# Fitting a nanobody to a helix and strand of a YkoF domain

A surface that mixes small hydrophobic patches with polar and acidic groups is an awkward one to bind. A partner has to cover the nonpolar atoms while replacing the hydrogen bonds that polar groups lose when water leaves. Such a site, made of a helix, a loop and a strand, lies on a Prolixibacteraceae protein containing a putative thiamin/hydroxymethyl pyrimidine-binding YkoF domain. The binder is a 125-residue nanobody (VHH).

Target sequence: MQVAVEISLYPLSDDFEKPVDTFLSLLANNPTIEVEPGKMSSIISGELADIMQALSQAMEEVFAQSPAVFNLKISNCCPV

Starting nanobody: QVQLVESGGGSVQAGGSLRLSCAASGSTSDLNLLGWFRQAPGKEREGVAALIRYLDNTYYANSVKGRFTVSLDNAKNTVYLQMNSLKPEDTALYYCAAGRRFGRDKLDPGSYDYWGQGTQVTVSA

Folding the sequences together gives this model.
């Protein structure tokens, strides 16, 4: 099932750039998804299962380094 | 829209070095994937090196690892390809490319939206 996910990351640490860079670098190295970075959020496209697995792995790494909040919007109706 | 202009090509003897430059102009703020490709006579265009803007992620073809380095000067919107230990097999027309998304294969031409006209590199034995 092809979906689009808009995701925002809100680090709760003094070094705001490091958790964002860690997250995007992990997504960039995932071969199953496509990422369009934006100013305030990123758009991720691909199979729902692949996206959720990629997010789970990347979120674990971010949370191991820093407290943070993610905000997700997931849709199956607006293909890119 | 976006223009990419390569420079720095030329002729060099095997073992030599060259640095290619690619100046980007126009609507460049959403260019997130930046790469270098090459095409030798009689061969298909192949990916050489790529980077993701603002990240440490770089990608290289196996044939150039350890010899070529891709880098970016964000203030100048200019991508560089430092080519060291050049071989005659590196002789090709080198293209700069840019894309808005970073997909599955950063060295696949289909991942890129904009292309330069190319700069010739010739390496003599």
């Amino acid at each position: 099932m092809q979906v689009a996910v808009e995701i925002s990351l809100y680090p709760l640490s003094d070094d705001f750039e490091k958790p964002v860079d860690t997250f995007l670098s992990l997504l960039a190295n995932n071969p199953t998804i496509e990422v369009e970075p934006g100013k305030m959020s990123s758009i991720i496209s691909g199979e729902l299962a692949d996206i959720m697995q990629a997010l789970s792995q990347a979120m674990e790494e971010v949370f191991a380094q820093s407290p943070a909040v993610f905000n997700l919007k997931i849709s199956n109706c607006c293909p890119v | 829209q976006v223009q990419l202009v390569e420079s720095g090509g030329g002729s060099v003897q095997a073992g030599g070095s060259l640095r290619l430059s690619c100046a980007a102009s126009g609507s460049t703020s959403d260019l997130n994937l930046l790469g270098w490709f090459r095409q030798a006579p009689g061969k298909e265009r192949e990916g050489v090196a790529a980077l993701i803007r603002y990240l440490d992620n770089t990608y290289y073809a196996n044939s150039v690892k350890g010899r070529f380095t891709v880098s970016l000067d964000n203030a100048k919107n200019t991508v560089y390809l430092q080519m060291n230990s050049l071989k005659p097999e590196d002789t090709a027309l080198y293209y700069c490319a840019a894309g808005r998304r970073f997909g599955r294969d950063k060295l696949d031409p289909g991942s890129y939206d904009y292309w330069g006209q190319g700069t010739q590199v010739t390496v003599s034995a």

All structures and outcomes here are predictions from modelling, and none has been checked by experiment. Numbering runs sequentially along each chain and follows no antibody scheme.

At the start, binder L55, N57 and Y59 in CDR2 meet the target helix at D21, L24, S25 and N29. In CDR3, binder F102 lies against target A28, V35 and P37 and forms a backbone hydrogen bond with V35, while binder R101 pairs with target E34 and E36. Every change below is in the binder, and each candidate is compared with the working design, the best found up to that point.

## 1. S111→R

S111→R in CDR3 is computed to be unfavorable. The serine has no stable contact with the target, and the arginine candidate cannot be placed reliably. A positive charge might seem suited to an acidic strand, but the contacts do not explain this result. S111 stays.

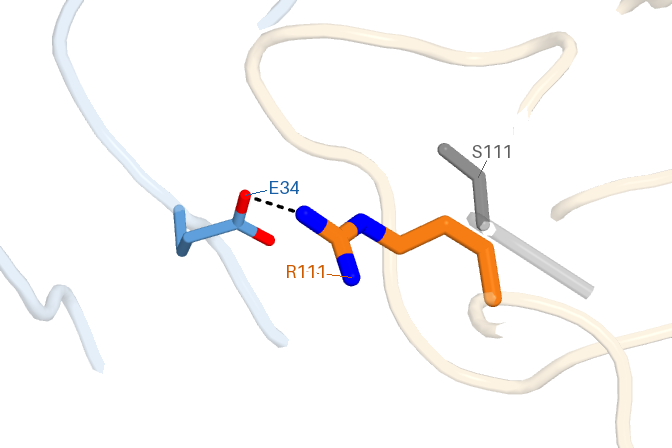
S111→R is shown with target E34; in the close-ups, the old side chain is gray, the new one orange and target residues blue. Each close-up shows one of several predicted models, with close polar atoms joined by dashes; the text counts only contacts that most of the models share.

## 2. L55→F/Y59→F/F102→V

The combination L55→F/Y59→F/F102→V is computed to be unfavorable, and its binding geometry is uncertain. It enlarges the leucine beside target D21 and L24, removes the hydroxyl of a tyrosine that hydrogen-bonds to target N29, and shrinks the ring covering target A28, V35 and P37. Any of these could be costly, and none is kept.

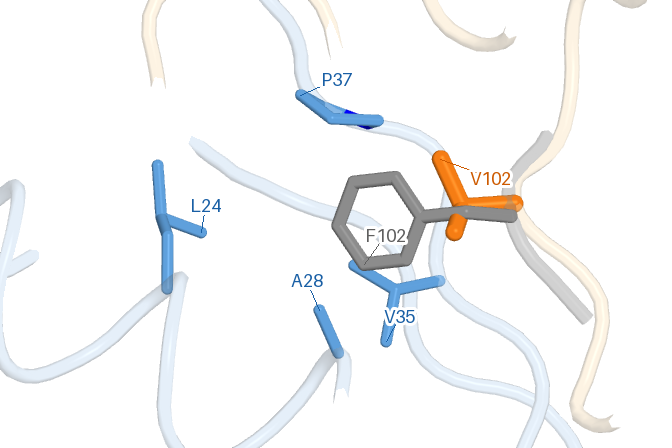
F102→V, laid onto the earlier design's pose, is shown with target L24, A28, V35 and P37.

## 3. L55→M

On its own, L55→M in CDR2 is also computed to be unfavorable. Leucine rests against target D21 and L24, whereas methionine yields no dependable complex. Both are hydrophobic, so the longer, more flexible chain may simply fit this spot less well. Leucine remains.

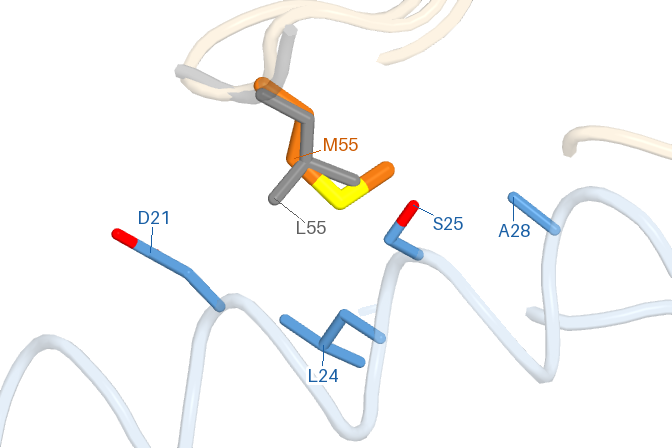
L55→M is shown with target D21, L24, S25 and A28.

## 4. N32→F/L55→F/F102→M

The outcome of N32→F/L55→F/F102→M is computed to be unfavorable, again without a trustworthy placement. Large rings replace the CDR1 asparagine beside target P37 and the leucine on the helix, while a flexible chain replaces the flat ring over target A28, V35 and P37. Crowding and poorer coverage are both plausible causes. The working design is unchanged.

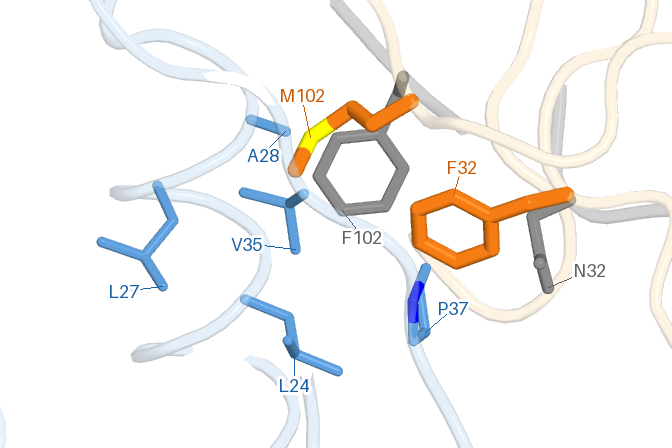
F102→M and N32→F, laid onto the earlier design's pose, are shown with target L24, L27, A28, V35 and P37.

## 5. K106→Y

K106→Y in CDR3 is computed to be unfavorable and is dropped. Lysine donates a hydrogen bond to the backbone of target A28, but with tyrosine the model finds no convincing arrangement. A bulky, rigid ring may be hard to accommodate near the end of the helix.

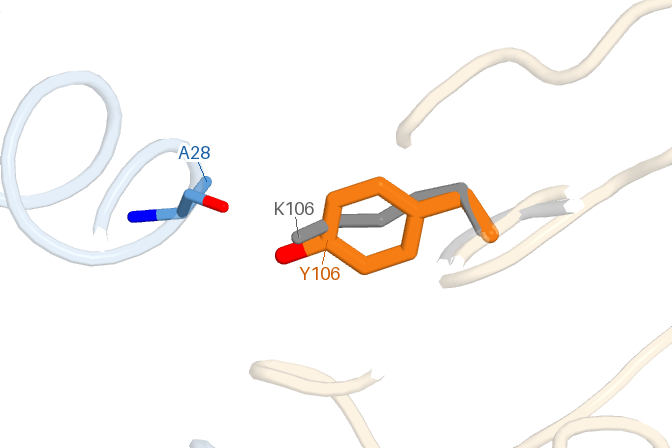
K106→Y, laid onto the earlier design's pose, is shown with target A28.

## 6. R104→P

R104→P in CDR3 is computed to be favorable. Proline keeps the contacts that arginine made with target P31 and T32, and binder N32 gains a hydrogen bond to the backbone of target P37. The long charged chain appears unnecessary here: a compact ring covers the same residues and may also stiffen CDR3. This candidate becomes the working design.

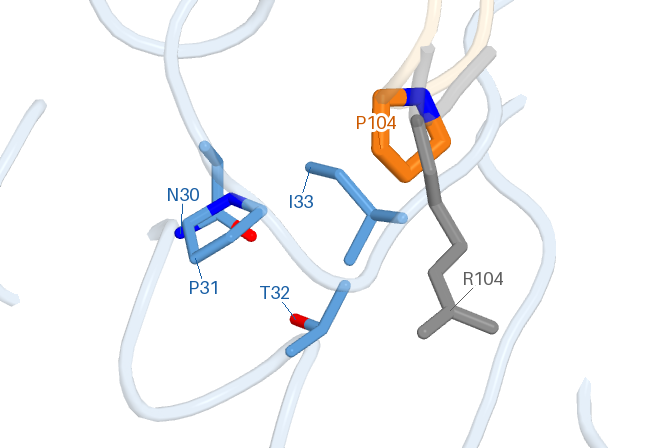
R104→P is shown with target N30, P31, T32 and I33.

## 7. Y54→F

Y54→F in CDR2 is computed to be about neutral. Either ring only grazes target D21, which suggests that the hydroxyl contributes little in this arrangement. The working design retains tyrosine.

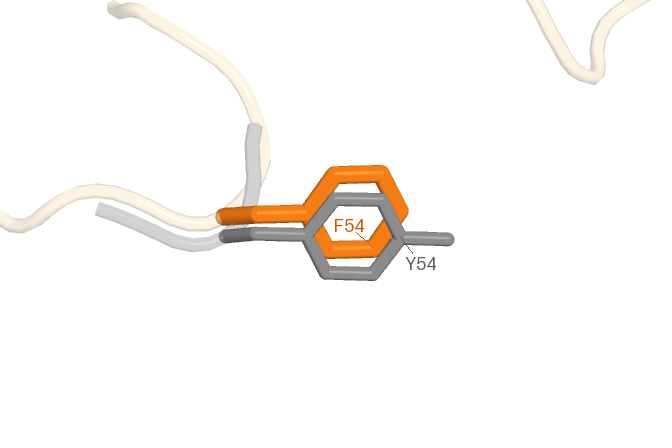
Y54→F is shown, with no target residue close enough to be drawn.

## 8. K106→N/G110→D/S111→R

Together, the CDR3 changes K106→N/G110→D/S111→R are computed to be favorable. R111 forms a salt bridge with target E34. N106 gives up the lysine's hydrogen bond to target A28, and neither it nor D110 holds a steady contact. Elsewhere, binder Y59 moves its hydrogen bond from target N29 to the A28 backbone, binder N57 settles against A28, and binder R101 loses its close packing with E34.

S111→R was unfavorable alone in the starting design, so its effect seems to depend on context, perhaps on P104 or the accompanying changes. All three changes are carried forward, with the credit shared.

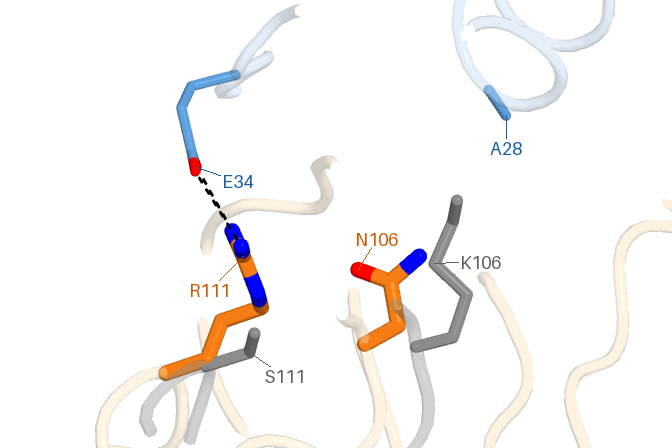
K106→N and S111→R are shown with target A28 and E34.

## 9. Y59→W

Y59→W in CDR2 is computed to be favorable and joins the working design. Tyrosine hydrogen-bonds to the backbone of target A28, whereas tryptophan lies against that residue. Alanine's small side chain leaves room for a broad ring, and covering it probably repays the lost hydrogen bond.

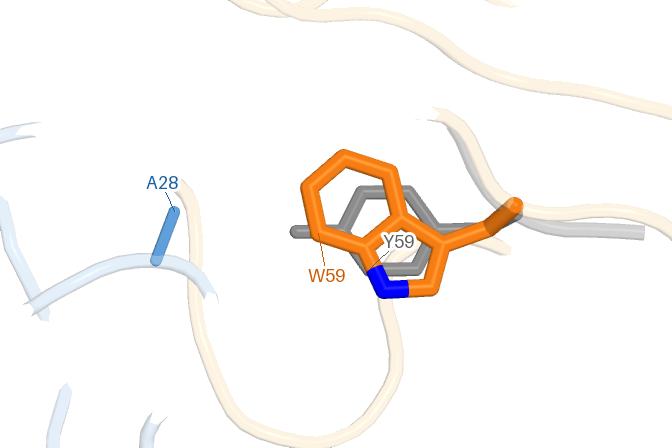
Y59→W is shown with target A28.

## 10. G103→D

G103→D in CDR3 is computed to be strongly unfavorable. Glycine sits in light contact with target I33 and E34, and with aspartate the complex is no longer reliably predicted. The new carboxylate could repel E34, or there may be no room for a side chain. Glycine is retained.

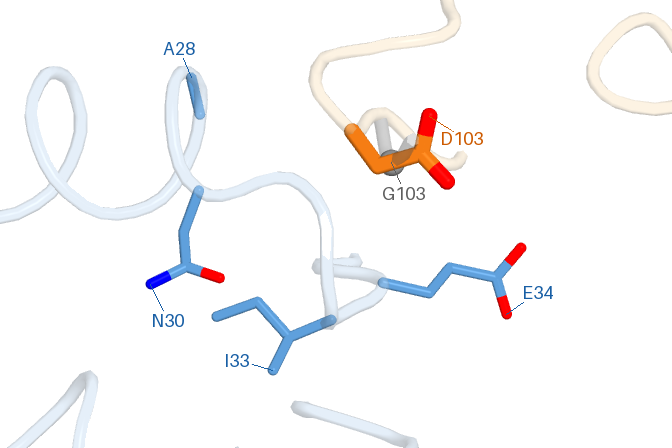
G103→D is shown with target A28, N30, I33 and E34.

## 11. Y54→F

Repeated in the current working design, Y54→F is again computed to make essentially no difference. The ring still only brushes target D21, with or without its hydroxyl, and tyrosine stays.

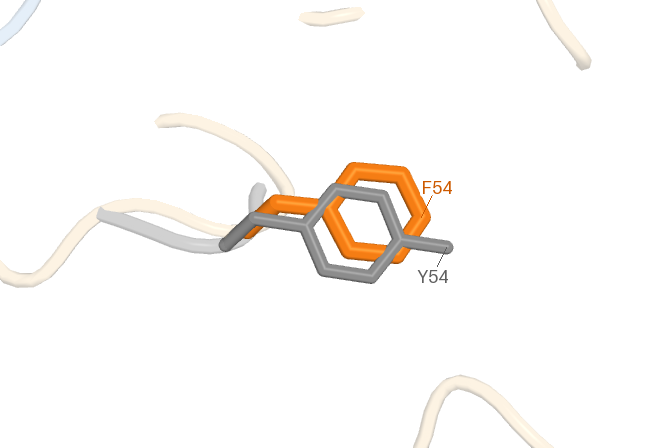
Y54→F appears without target residues, since none is near enough to be drawn.

## 12. I52→L/R53→S/Y54→F/L55→A

The CDR2 set I52→L/R53→S/Y54→F/L55→A is computed to be strongly favorable. F54 now lies against target D21 and L24, where L55 used to sit, and A55 contacts target S25. Position 52 still only skims target A28, and position 53 remains without a stable contact.

Since Y54→F alone was neutral, a reasonable inference is that shrinking residue 55 lets the ring reach the helix. The changes at 52 and 53 may also help reshape the loop. All four enter the working design.

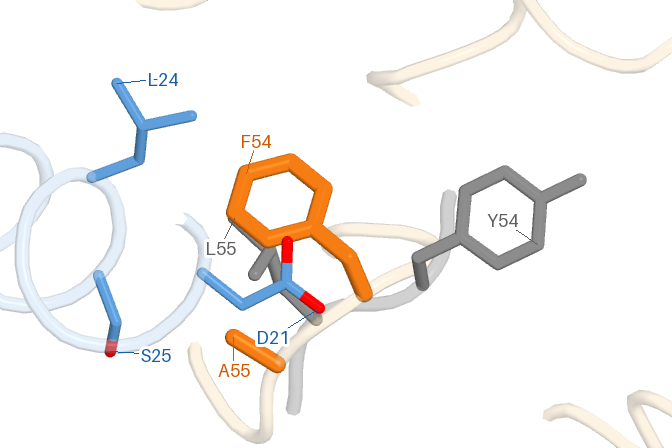
L55→A and Y54→F are shown with target D21, L24 and S25.

## 13. G103→E

G103→E is computed to be strongly unfavorable. In place of glycine's light contact with target I33 and E34, there is no well-defined complex. Lengthening the acidic side chain does not help, which fits either charge repulsion or a need for glycine's small size and backbone freedom. G103 stays.

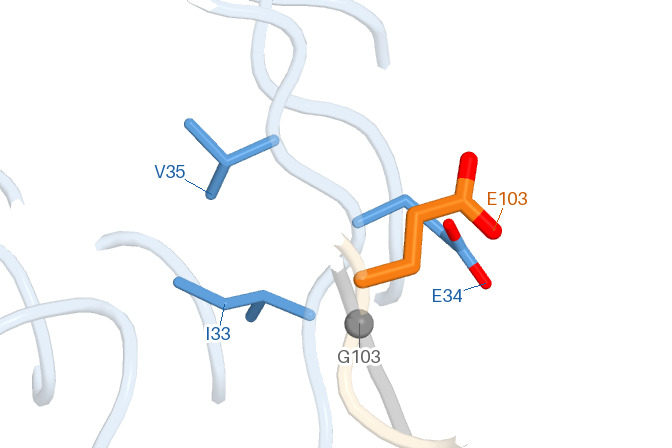
G103→E, laid onto the earlier design's pose, is shown with target I33, E34 and V35.

## 14. D30→E/F54→D/N57→S

For D30→E/F54→D/N57→S, the result is computed to be strongly unfavorable. D54 abandons the ring's contact with target L24 and puts an acid near target D21. S57 lacks asparagine's hydrogen bonds to target S25 and N29. In CDR1, E30 loses a marginal contact with target K39, and binder R101 also loses its salt bridge to target E34. The losses along the helix are the likeliest cause, though they are not isolated, and the set is discarded.

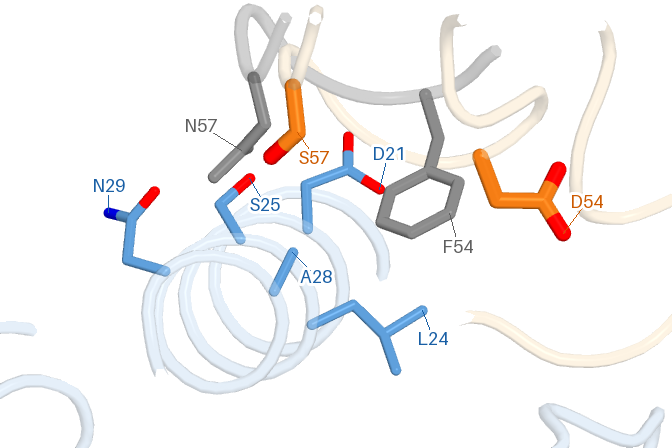
N57→S and F54→D are shown with target D21, L24, S25, A28 and N29.

## 15. N32→Y/W59→Y/R111→S

N32→Y/W59→Y/R111→S is computed to be strongly unfavorable and is not adopted. Y32 still meets target P37, but Y59 hardly reaches target A28, and S111 cannot form the salt bridge to target E34. Binder P104 gains contact with target I33, while binder F54 leaves target D21 and binder N57 loses its hydrogen bonds to target S25. The two reversions plausibly loosen the fit on both helix and strand, although Y32 may share the blame.

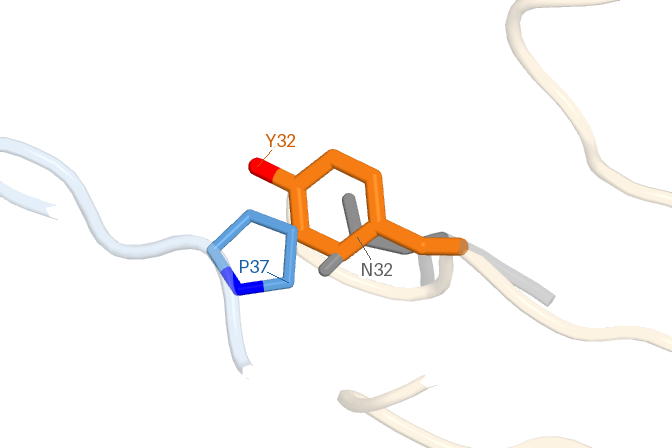
N32→Y is shown with target P37.

## 16. N57→I

The single CDR2 change N57→I is computed to be strongly unfavorable. Isoleucine still touches target S25 but cannot reproduce the amide's hydrogen bonds to that residue's backbone and side chain or to target N29. Binder F54 and W59 lose contact with target D21 and A28 respectively, and a hydrogen bond from binder N32 to the target P37 backbone does not compensate. Asparagine, which seems to hold its neighbors against the helix, is kept.

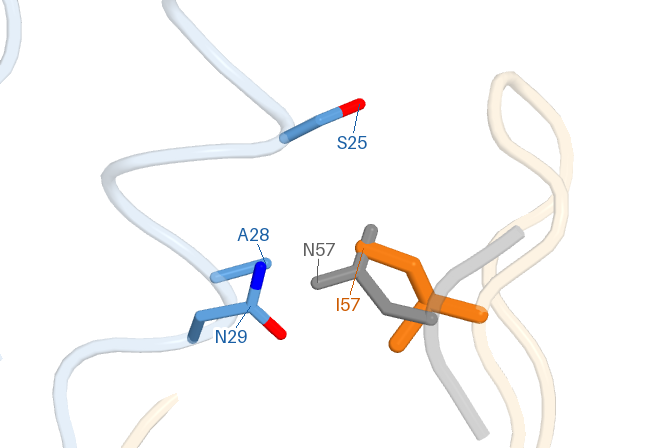
N57→I is shown with target S25, A28 and N29.

## The resulting design

Candidate 12 is the best overall. It carries I52→L/R53→S/Y54→F/L55→A/Y59→W/R104→P/K106→N/G110→D/S111→R, is computed to be far more favorable than the start, and has a confidently predicted interface.

Final nanobody: QVQLVESGGGSVQAGGSLRLSCAASGSTSDLNLLGWFRQAPGKEREGVAALLSFADNTWYANSVKGRFTVSLDNAKNTVYLQMNSLKPEDTALYYCAAGRRFGPDNLDPDRYDYWGQGTQVTVSA

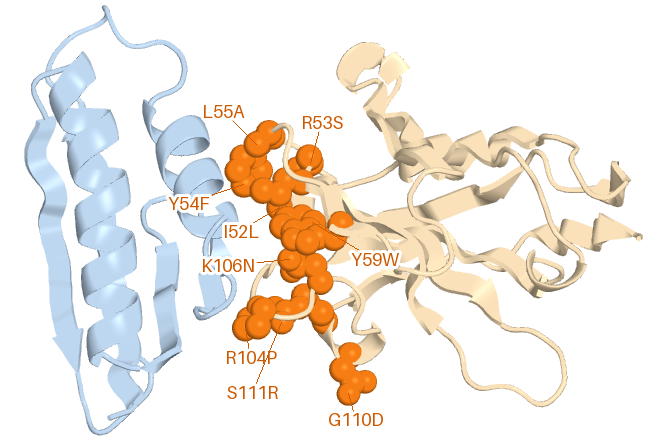
The final complex is shown with the target pale blue, the binder pale orange and side chains that differ from the start as orange spheres.

## What the target asks of a binder

Along the helix, the predictions favor aromatic cover around a polar anchor. Binder F54, with a small A55 beside it, covers target D21 and L24, and binder W59 covers target A28. Between them, binder N57 supplies an amide for target S25 and N29.

Along the loop and strand, they favor a compact P104 against target P31, T32 and E34. The retained binder F102 spans target A28, V35 and P37 and bonds to the V35 backbone, with binder N32 beside P37. Positive charge suits the strand's acids: binder R101 and R111 pair with target E34, and binder R100 with target E36. The arginine at 111, however, appears only as part of a favorable combination.

The predictions argue against an acid replacing G103, isoleucine at 57, methionine at 55 and tyrosine at 106. Replacing F102 or putting an acid at 54 also looks unpromising, although those changes were examined only in groups.